# Designing an antibody Fv against a DUF86 domain-containing protein

Target: MDLQTRVLTIISDIDRFFRDYEKITSEGAIQDADTTRFHAISMVLFTILNLSFELGEEVIGYRHAGLPSTYRDIFRILWEEKLIDENIREKMSHMVYYRNRLAHQYAGLNREDIDAIISNIDVIKNYIQKMKVALKEVSSC

Starting Fv, numbered sequentially along each chain: VH: EVQLQESGPSLVKPSQTLSLTCSVTGVEEDDMTGNWIRKFPGNKFEYMGYILVSGRAYYNPSLKSRISFTRDTSKNQFYLKLNSVTTEDTATYYCAISYKNIWGAGTTVTVSS VL: DVVMTQSPVSLPVSLGDQASISCRSSQSLVNRGGNNYLHWFLQKPGQSPKLLIYKASNRASGVPDRFSGSGSGTDFTFKISRVEAEDLGVYFCFQGLYFPFTFGGGTKLEIK

Co-folded model of the target and the binder:
Amino acid sequence: MDLQTRVLTIISDIDRFFRDYEKITSEGAIQDADTTRFHAISMVLFTILNLSFELGEEVIGYRHAGLPSTYRDIFRILWEEKLIDENIREKMSHMVYYRNRLAHQYAGLNREDIDAIISNIDVIKNYIQKMKVALKEVSSC
Amino acid sequence: EVQLQESGPSLVKPSQTLSLTCSVTGVEEDDMTGNWIRKFPGNKFEYMGYILVSGRAYYNPSLKSRISFTRDTSKNQFYLKLNSVTTEDTATYYCAISYKNIWGAGTTVTVSS
Amino acid sequence: DVVMTQSPVSLPVSLGDQASISCRSSQSLVNRGGNNYLHWFLQKPGQSPKLLIYKASNRASGVPDRFSGSGSGTDFTFKISRVEAEDLGVYFCFQGLYFPFTFGGGTKLEIK
């Protein structure tokens, strides 16, 4: 697999799903009775988290920084490589918990999990921007 | 306590496909980066490749056209398939996880007519 | 592929002696962050390999302090300050920086 193609695809997909996120959330608060928007935002957030973790894996590989042992380990390694600060490391590590809860699709979505991810959306955006900077040489060619 | 166990055939005929399973137990987290390593007669190790938490796999170029890794996170297992084996593939096969660098006990596979 | 050269191939020692094993790589193992991706493993007879030293000089959890590692770039050394009977086995260096990752040829530690 070509590294440049993987990175550009991940970044393009992230950008697309953030546009979906913004569209859904710009229509006002998501009411409990609005199950269509609730399921849509859940799928969008789940996808954003998965792509964010994948982008981190690509950065680790590109930097020759070892192999992450778990999803949480991605953020420890990036922090040790001085690519993210402690706040980002902590918050993104916690997002693994919410990603795993979204992956287990039981009857009914958990509003509290969605709200927790949304409340951290600016941290997620900041993390993605730092990963884009770390991959600048790959994506600019 | 985290433990890994390889399972699969101990004897495979030339030209067949070798299939091995690594079962991981005692883990608090669901997904871990998996590794496959083999040791040839004569104490020579070859790192075969790894499968990331995301499921993306990377293979030693010496094996690239013959090897594939997959995983099943619901069973805490990851898998190796090696196609078109020859007697030169006779080795002890190990799985390992990057977490604390824990290895399985190894399974010896002989490729013979 | 990065070639890893270990010496000696065989190292006979008396109990309580120091032991020293050299590992040389064909390329520098320092990444952009200044870390050396050189690791040391021990495989005892009948057992799977166990990590002793990671990133050149860090002891893995539970590894006695008589084991140490040093070096940087292309030249690395593994030492046992006082060899004990349970240290018998084959020691391997391993580089985890450039894929495919590669092992040294091994050093067999033997008690005289």

All structures and binding outcomes here were computed, and none was measured.

## Candidate 1

Heavy-chain Asn101Asp and light-chain Leu97Tyr were together predicted to strengthen binding. Light-chain Tyr97, like the leucine, lay against target His64 and hydrogen-bonded to it through the backbone. Heavy-chain position 101 had no stable target contact before or after, so the contacts left the gain unexplained. This candidate became the incumbent, the best design so far.

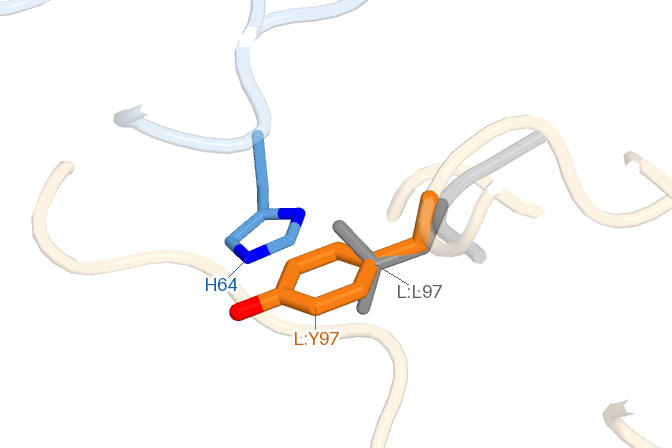
Light-chain Leu97Tyr beside target His64, with the old side chain gray, the new one orange and the target blue. Each close-up shows one of several predicted models, with close polar atoms joined by dashes; some don't hold up in repeat predictions, and the text doesn't count them.

## Candidate 2

Heavy-chain Asp30Pro and Val53Pro were predicted to strengthen binding greatly. Position 30 gave up a salt bridge to target Arg72 and a hydrogen bond to target Asn100, while Pro53 kept valine's packing against target Thr70 and Tyr71. Heavy-chain Glu29 gained packing and a hydrogen bond with target Thr70, and heavy-chain Leu52 settled against target Pro68. Proline restricts the backbone, so the swaps may have held these loops in a favorable shape. Both were carried forward.

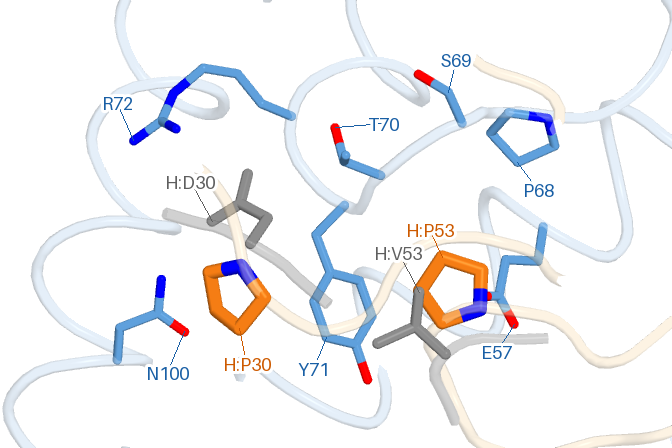
Heavy-chain Val53Pro and Asp30Pro with target Thr70, Tyr71, Arg72 and Asn100.

## Candidate 3

Combining heavy-chain Glu29Asn, Asp31Asn and Leu52Lys with light-chain Asn31Leu was predicted to weaken binding sharply. No reliable complex emerged. In the incumbent, heavy-chain Glu29 and Asp31 formed salt bridges with target Arg72 and Arg99, respectively, which neutral asparagines could not reproduce. Leucine likewise lacked the amide with which light-chain Asn31 had hydrogen-bonded to target His64 and Glu81.

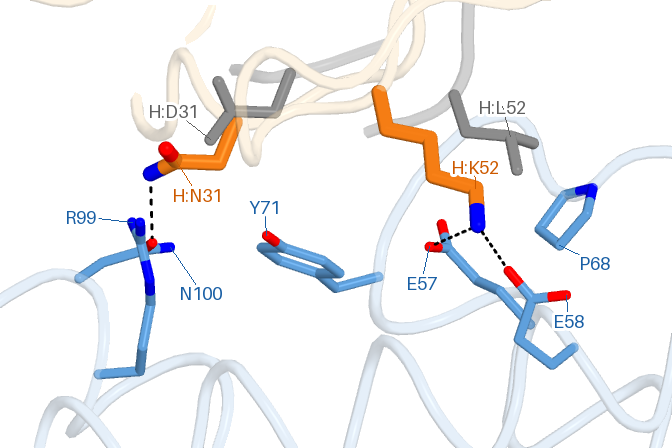
Heavy-chain Asp31Asn and Leu52Lys with target Glu57, Pro68, Tyr71 and Arg99.

## Candidate 4

Heavy-chain Glu29Asp and Leu52Ile, though chemically conservative, were predicted to weaken binding severely, leaving the pose uncertain. The shorter aspartate may have failed to reach target Thr70 and Arg72. Isoleucine branches closer to the backbone and may have fitted poorly where leucine met target Glu57 and Pro68.

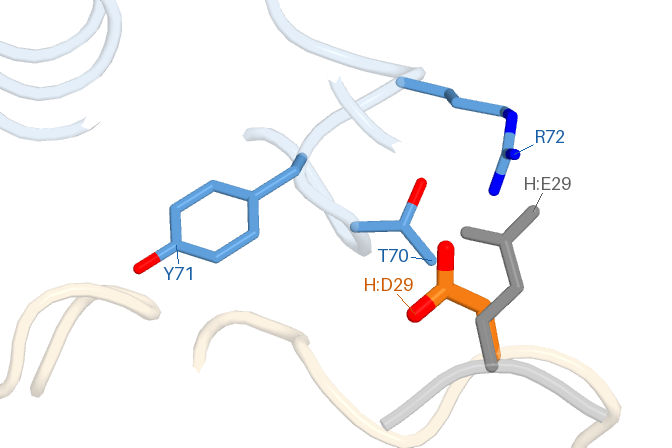
Heavy-chain Glu29Asp near target Thr70, Tyr71 and Arg72.

## Candidate 5

With heavy-chain Ser54Tyr and Ser98Val, binding was predicted to weaken greatly. Tyr54 packed against target Glu54 and Tyr71 but lost serine's hydrogen bonding to target Glu57, and Val98 no longer held target Ser69. Light-chain Phe101 also left target Leu67, suggesting that the larger side chains had shifted the fit.

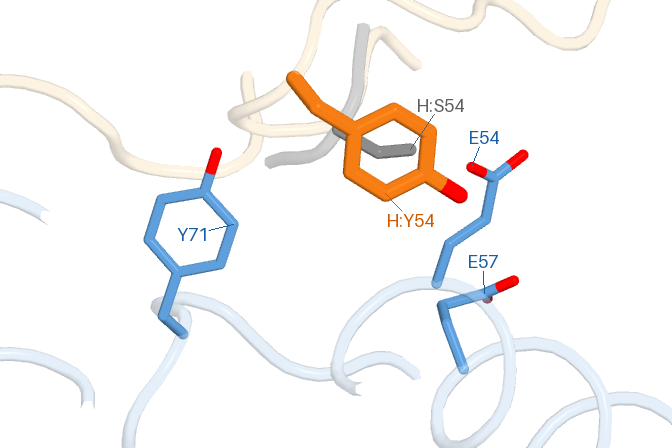
Heavy-chain Ser54Tyr among target Glu54, Glu57 and Tyr71.

## Candidate 6

Heavy-chain Tyr50Ser, Arg56His and Tyr58Ser, with light-chain Asn31Tyr, were predicted to weaken binding substantially. Heavy-chain Ser50 only grazed target Leu67, where the aromatic ring had packed, and the other new residues made no lasting contact. The losses included heavy-chain Arg56's salt bridges to target Glu54 and Glu58, heavy-chain Tyr58's hydrogen bonds to target Arg6 and Glu58, and light-chain Asn31's hold on target His64 and Glu81.

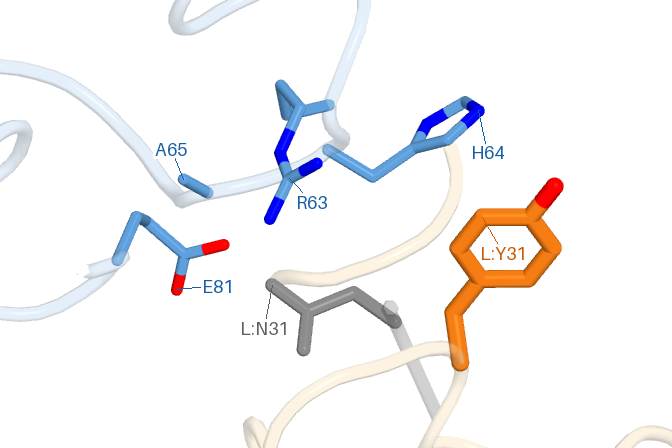
Light-chain Asn31Tyr near target His64 and Glu81.

## Candidate 7

Pairing heavy-chain Ser54Leu with light-chain Tyr37His was predicted to weaken binding markedly. Heavy-chain Leu54 reached target Phe53 and Tyr71 but lost the hydrogen bonding to target Glu57, suggesting again that extra packing could not replace it. Light-chain His37 bonded to the target backbone at His64 instead of Ala65 and lost contact with target Gly66.

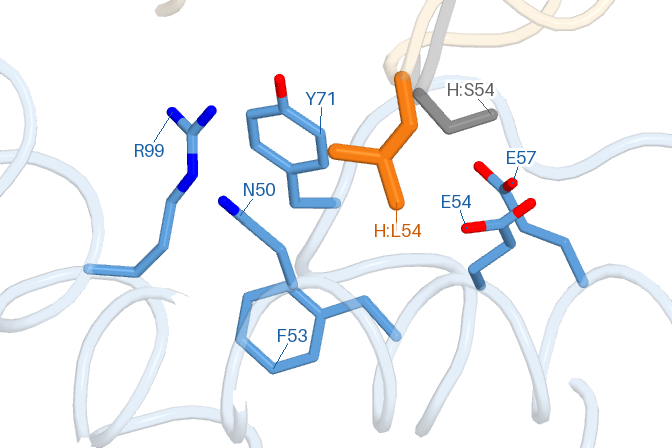
Heavy-chain Ser54Leu with target Phe53, Glu54, Glu57 and Tyr71.

## Candidate 8

Heavy-chain Pro53Ile and Arg56Trp were predicted to weaken binding. Ile53 still lay against target Thr70 and Tyr71 and added a backbone hydrogen bond to target Glu57. Trp56 removed the like-charge pairing with target Arg6 and hydrogen-bonded to target Glu54, but sacrificed the salt bridges. The heavy-chain Glu29 and Leu52 contacts gained in candidate 2 also disappeared, and these losses apparently outweighed the new hydrogen bonds.

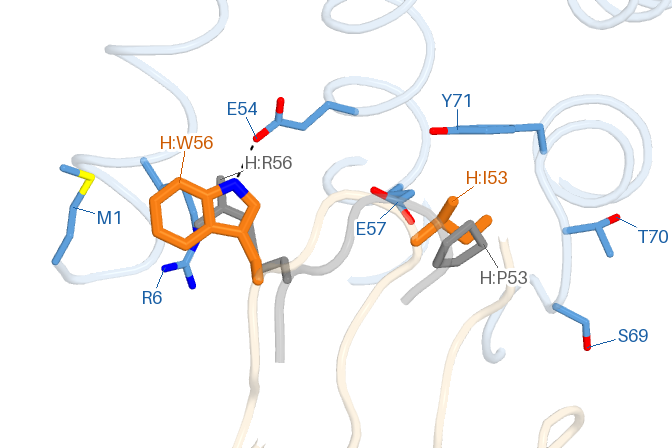
Heavy-chain Pro53Ile and Arg56Trp with target Arg6, Glu54, Glu57, Thr70 and Tyr71.

## Candidate 9

For heavy-chain Leu52Asp with light-chain Lys55Met, binding was predicted to weaken drastically. The complex could not be modelled with confidence. Aspartate would have put a negative charge beside target Glu57, where leucine had supplied nonpolar packing. Light-chain Lys55 had only brushed target Glu80, though losing its charge may also have mattered.

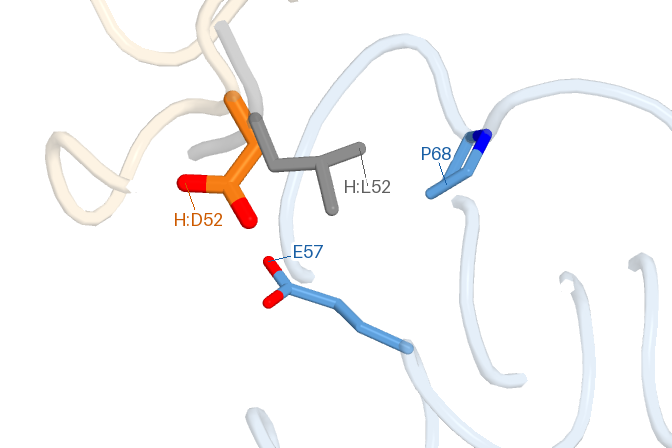
Heavy-chain Leu52Asp laid onto the earlier design's pose, beside target Glu57 and Pro68.

## Candidate 10

Heavy-chain Pro30Ala and Ser98Leu, joined by light-chain Asn31Asp and Tyr98Met, were predicted to weaken binding greatly. No dependable pose was found. Light-chain Asp31 may have repelled target Glu81, to which asparagine had donated a hydrogen bond. The other swaps removed a loop proline, added bulk beside target Ser69 and took an aromatic ring from target His64.

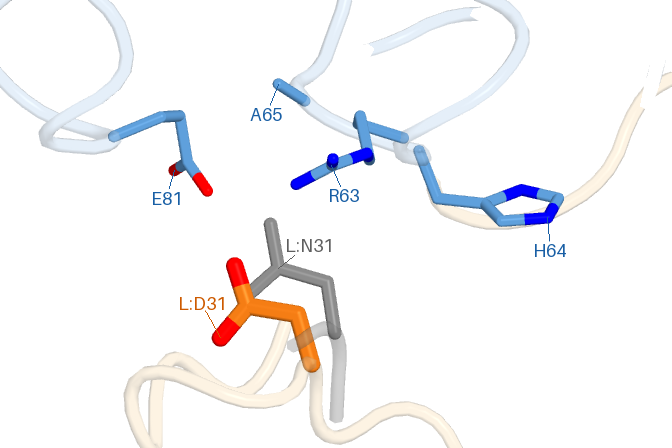
Light-chain Asn31Asp laid onto the earlier design's pose, near target His64 and Glu81.

## Candidate 11

Heavy-chain Pro53Asn and Ser54Asp plus light-chain Tyr37Phe and Tyr97Phe were predicted to weaken binding sharply, with no credible binding geometry. Heavy-chain Asp54 would have faced the like charges of target Glu54 and Glu57. Light-chain Phe37 lacked the hydroxyl available for bonding to the backbone of target Ala65. Either change could have contributed.

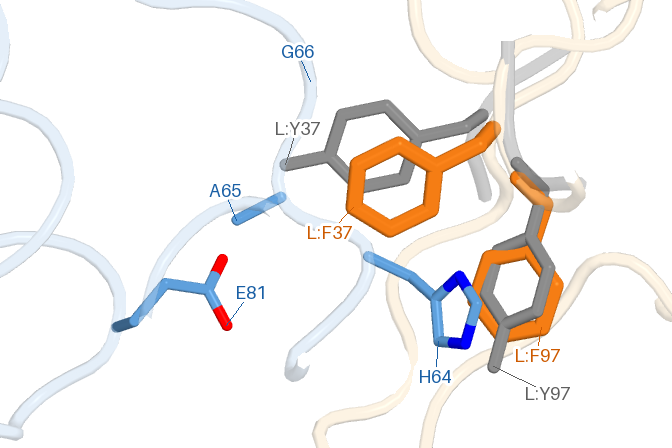
Light-chain Tyr37Phe and Tyr97Phe laid onto the earlier design's pose, near target His64, Ala65 and Gly66.

## Candidate 12

Binding was predicted to weaken severely with heavy-chain Glu29Lys and Pro53Ser. Although the pose was unresolved, Lys29 would have reversed the charge that paired with target Arg72. Ser53 offered less rigidity and less nonpolar surface against target Thr70 and Tyr71.

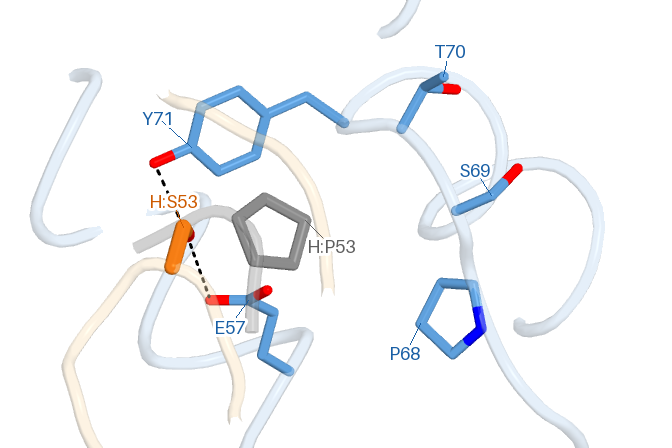
Heavy-chain Pro53Ser beside target Thr70 and Tyr71.

## Candidate 13

Heavy-chain Tyr99Pro and light-chain Phe101Lys were predicted to weaken binding greatly, and yielded no trustworthy complex. Light-chain Phe101 had rested on target Leu67, a hydrophobic partner probably ill suited to lysine. Heavy-chain Tyr99 had made only glancing contact with target Ser69, but proline may have distorted its loop.

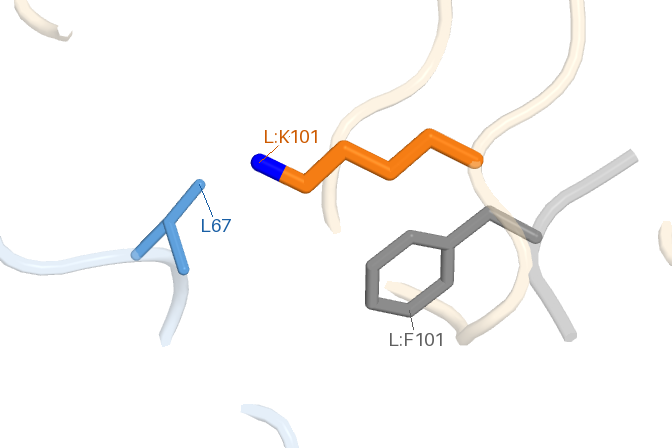
Light-chain Phe101Lys next to target Leu67.

## Candidate 14

Together, heavy-chain Pro53Asp and light-chain Tyr98Glu were predicted to weaken binding considerably. Light-chain Glu98 traded packing against target His64 for a hydrogen bond. Heavy-chain Asp53 kept contact with target Tyr71 but not Thr70. Heavy-chain Asp31 also lost its salt bridge to target Arg99, and heavy-chain Leu52 left target Pro68, suggesting that the disturbance spread to neighboring residues.

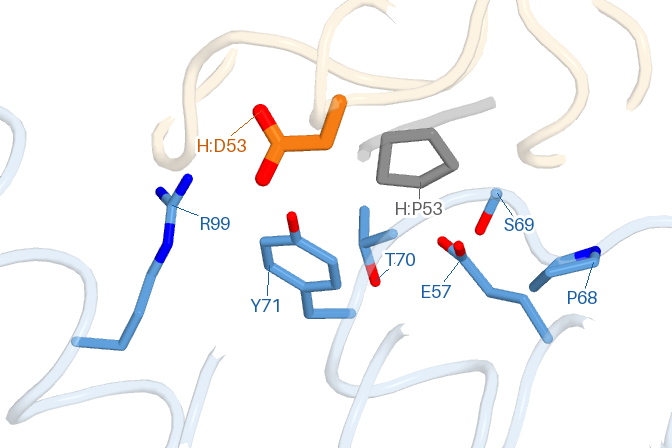
Heavy-chain Pro53Asp with target Pro68, Thr70, Tyr71 and Arg99.

## Candidate 15

Heavy-chain Ser54Pro and Arg56Ser were predicted to weaken binding steeply, and the Fv could not be placed reliably. Proline has neither a hydroxyl nor a backbone NH to donate to target Glu57, and serine could not replace arginine's salt bridges to target Glu54 and Glu58. This acidic patch probably lost its main partners.

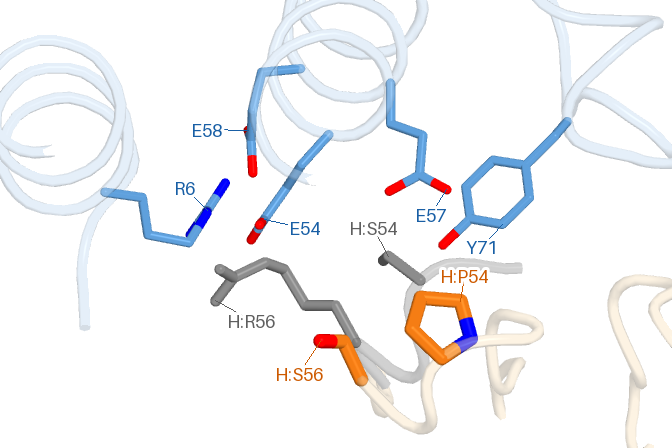
Heavy-chain Arg56Ser and Ser54Pro laid onto the earlier design's pose, near target Glu54, Glu57 and Glu58.

## Candidate 16

Heavy-chain Met32Ile and Ser98Gly, with light-chain Arg32Lys and Asn35His, were predicted to strengthen binding. Light-chain His35 hydrogen-bonded to target Glu81, which asparagine had scarcely reached, while light-chain Lys32 remained against the like-charged target Arg63.

Heavy-chain Ile32 gave up methionine's packing on target Thr70 and, like heavy-chain Gly98, only skimmed target Ser69. Heavy-chain Thr33 now packed against that serine, although heavy-chain Glu29 lost its hydrogen bond to target Thr70. The new bond and packing may explain the gain, but no swap was tested alone. All four entered the new incumbent.

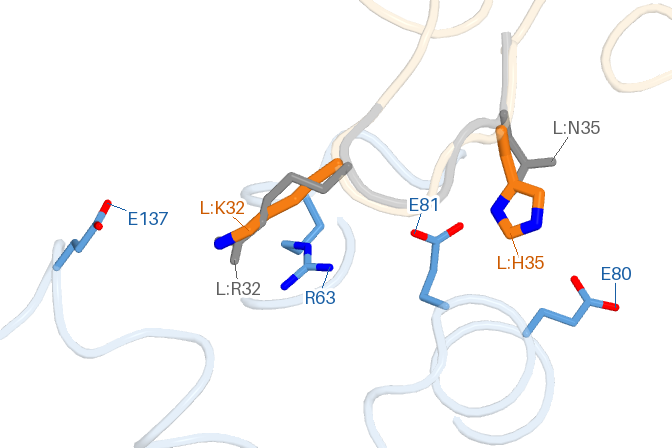
Light-chain Arg32Lys and Asn35His with target Arg63, Glu80 and Glu81.

## Candidate 17

Heavy-chain Tyr50Leu and light-chain Tyr97Arg were predicted to weaken binding greatly. Each kept its packing partner, target Leu67 and His64 respectively, but light-chain Arg97 lost the backbone hydrogen bond. Light-chain Asn31 also let go of target His64, and heavy-chain Arg56 lost its salt bridge to target Glu54. The aromatic rings may have helped position the wider interface.

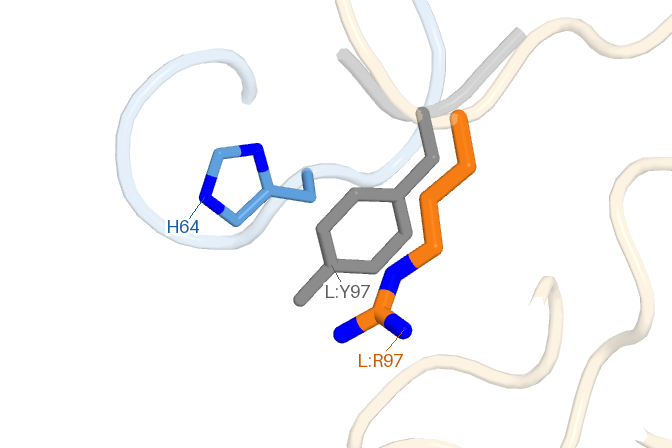
Light-chain Tyr97Arg beside target His64.

## The resulting design

Candidate 16 was the best overall, combining its swaps with those of candidates 1 and 2. Its interface was modelled confidently, and it was predicted to bind far more strongly than the starting Fv.

Final sequence: VH: EVQLQESGPSLVKPSQTLSLTCSVTGVEEPDITGNWIRKFPGNKFEYMGYILPSGRAYYNPSLKSRISFTRDTSKNQFYLKLNSVTTEDTATYYCAIGYKDIWGAGTTVTVSS VL: DVVMTQSPVSLPVSLGDQASISCRSSQSLVNKGGHNYLHWFLQKPGQSPKLLIYKASNRASGVPDRFSGSGSGTDFTFKISRVEAEDLGVYFCFQGYYFPFTFGGGTKLEIK

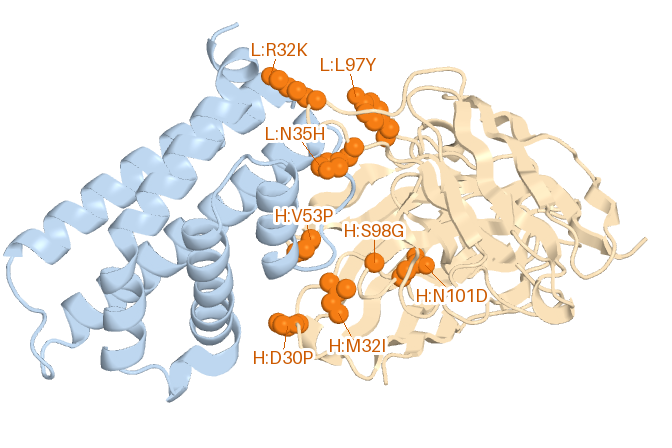
The whole final complex, with the target pale blue, the binder pale orange and side chains that differ from the start as orange spheres.

## What this target wants from a binder

Because swaps came in groups, preferences at single positions remain inferences.

Along the target loop from His64 to Thr70, the predictions favored aromatic packing and backbone hydrogen bonds. Light-chain Tyr97 and Tyr98 met target His64, light-chain Tyr37 met target Ala65 and Gly66, and heavy-chain Tyr50 and light-chain Phe101 met target Leu67. Heavy-chain Thr33 bonded to the target backbone at Pro68 and Ser69, with heavy-chain Leu52 and Pro53 packing alongside. A small residue at heavy-chain 98 and proline at heavy-chain 30 completed the favored arrangement.

On the flanking helices, the predictions favored complementary polar groups. Heavy-chain Glu29 and Asp31 paired with target Arg72 and Arg99, and heavy-chain Ser54 and Arg56 served target Glu54, Glu57 and Glu58. Light-chain Asn31 and His35 hydrogen-bonded to target Glu81, while light-chain Lys55 paired with target Glu80.

The predictions argued against bulk at heavy-chain 54 and 98, acids facing the target's glutamates, and charged replacements for the packing aromatics. They also disfavored giving up salt bridges or replacing heavy-chain Leu52 or Pro53, even with similar side chains.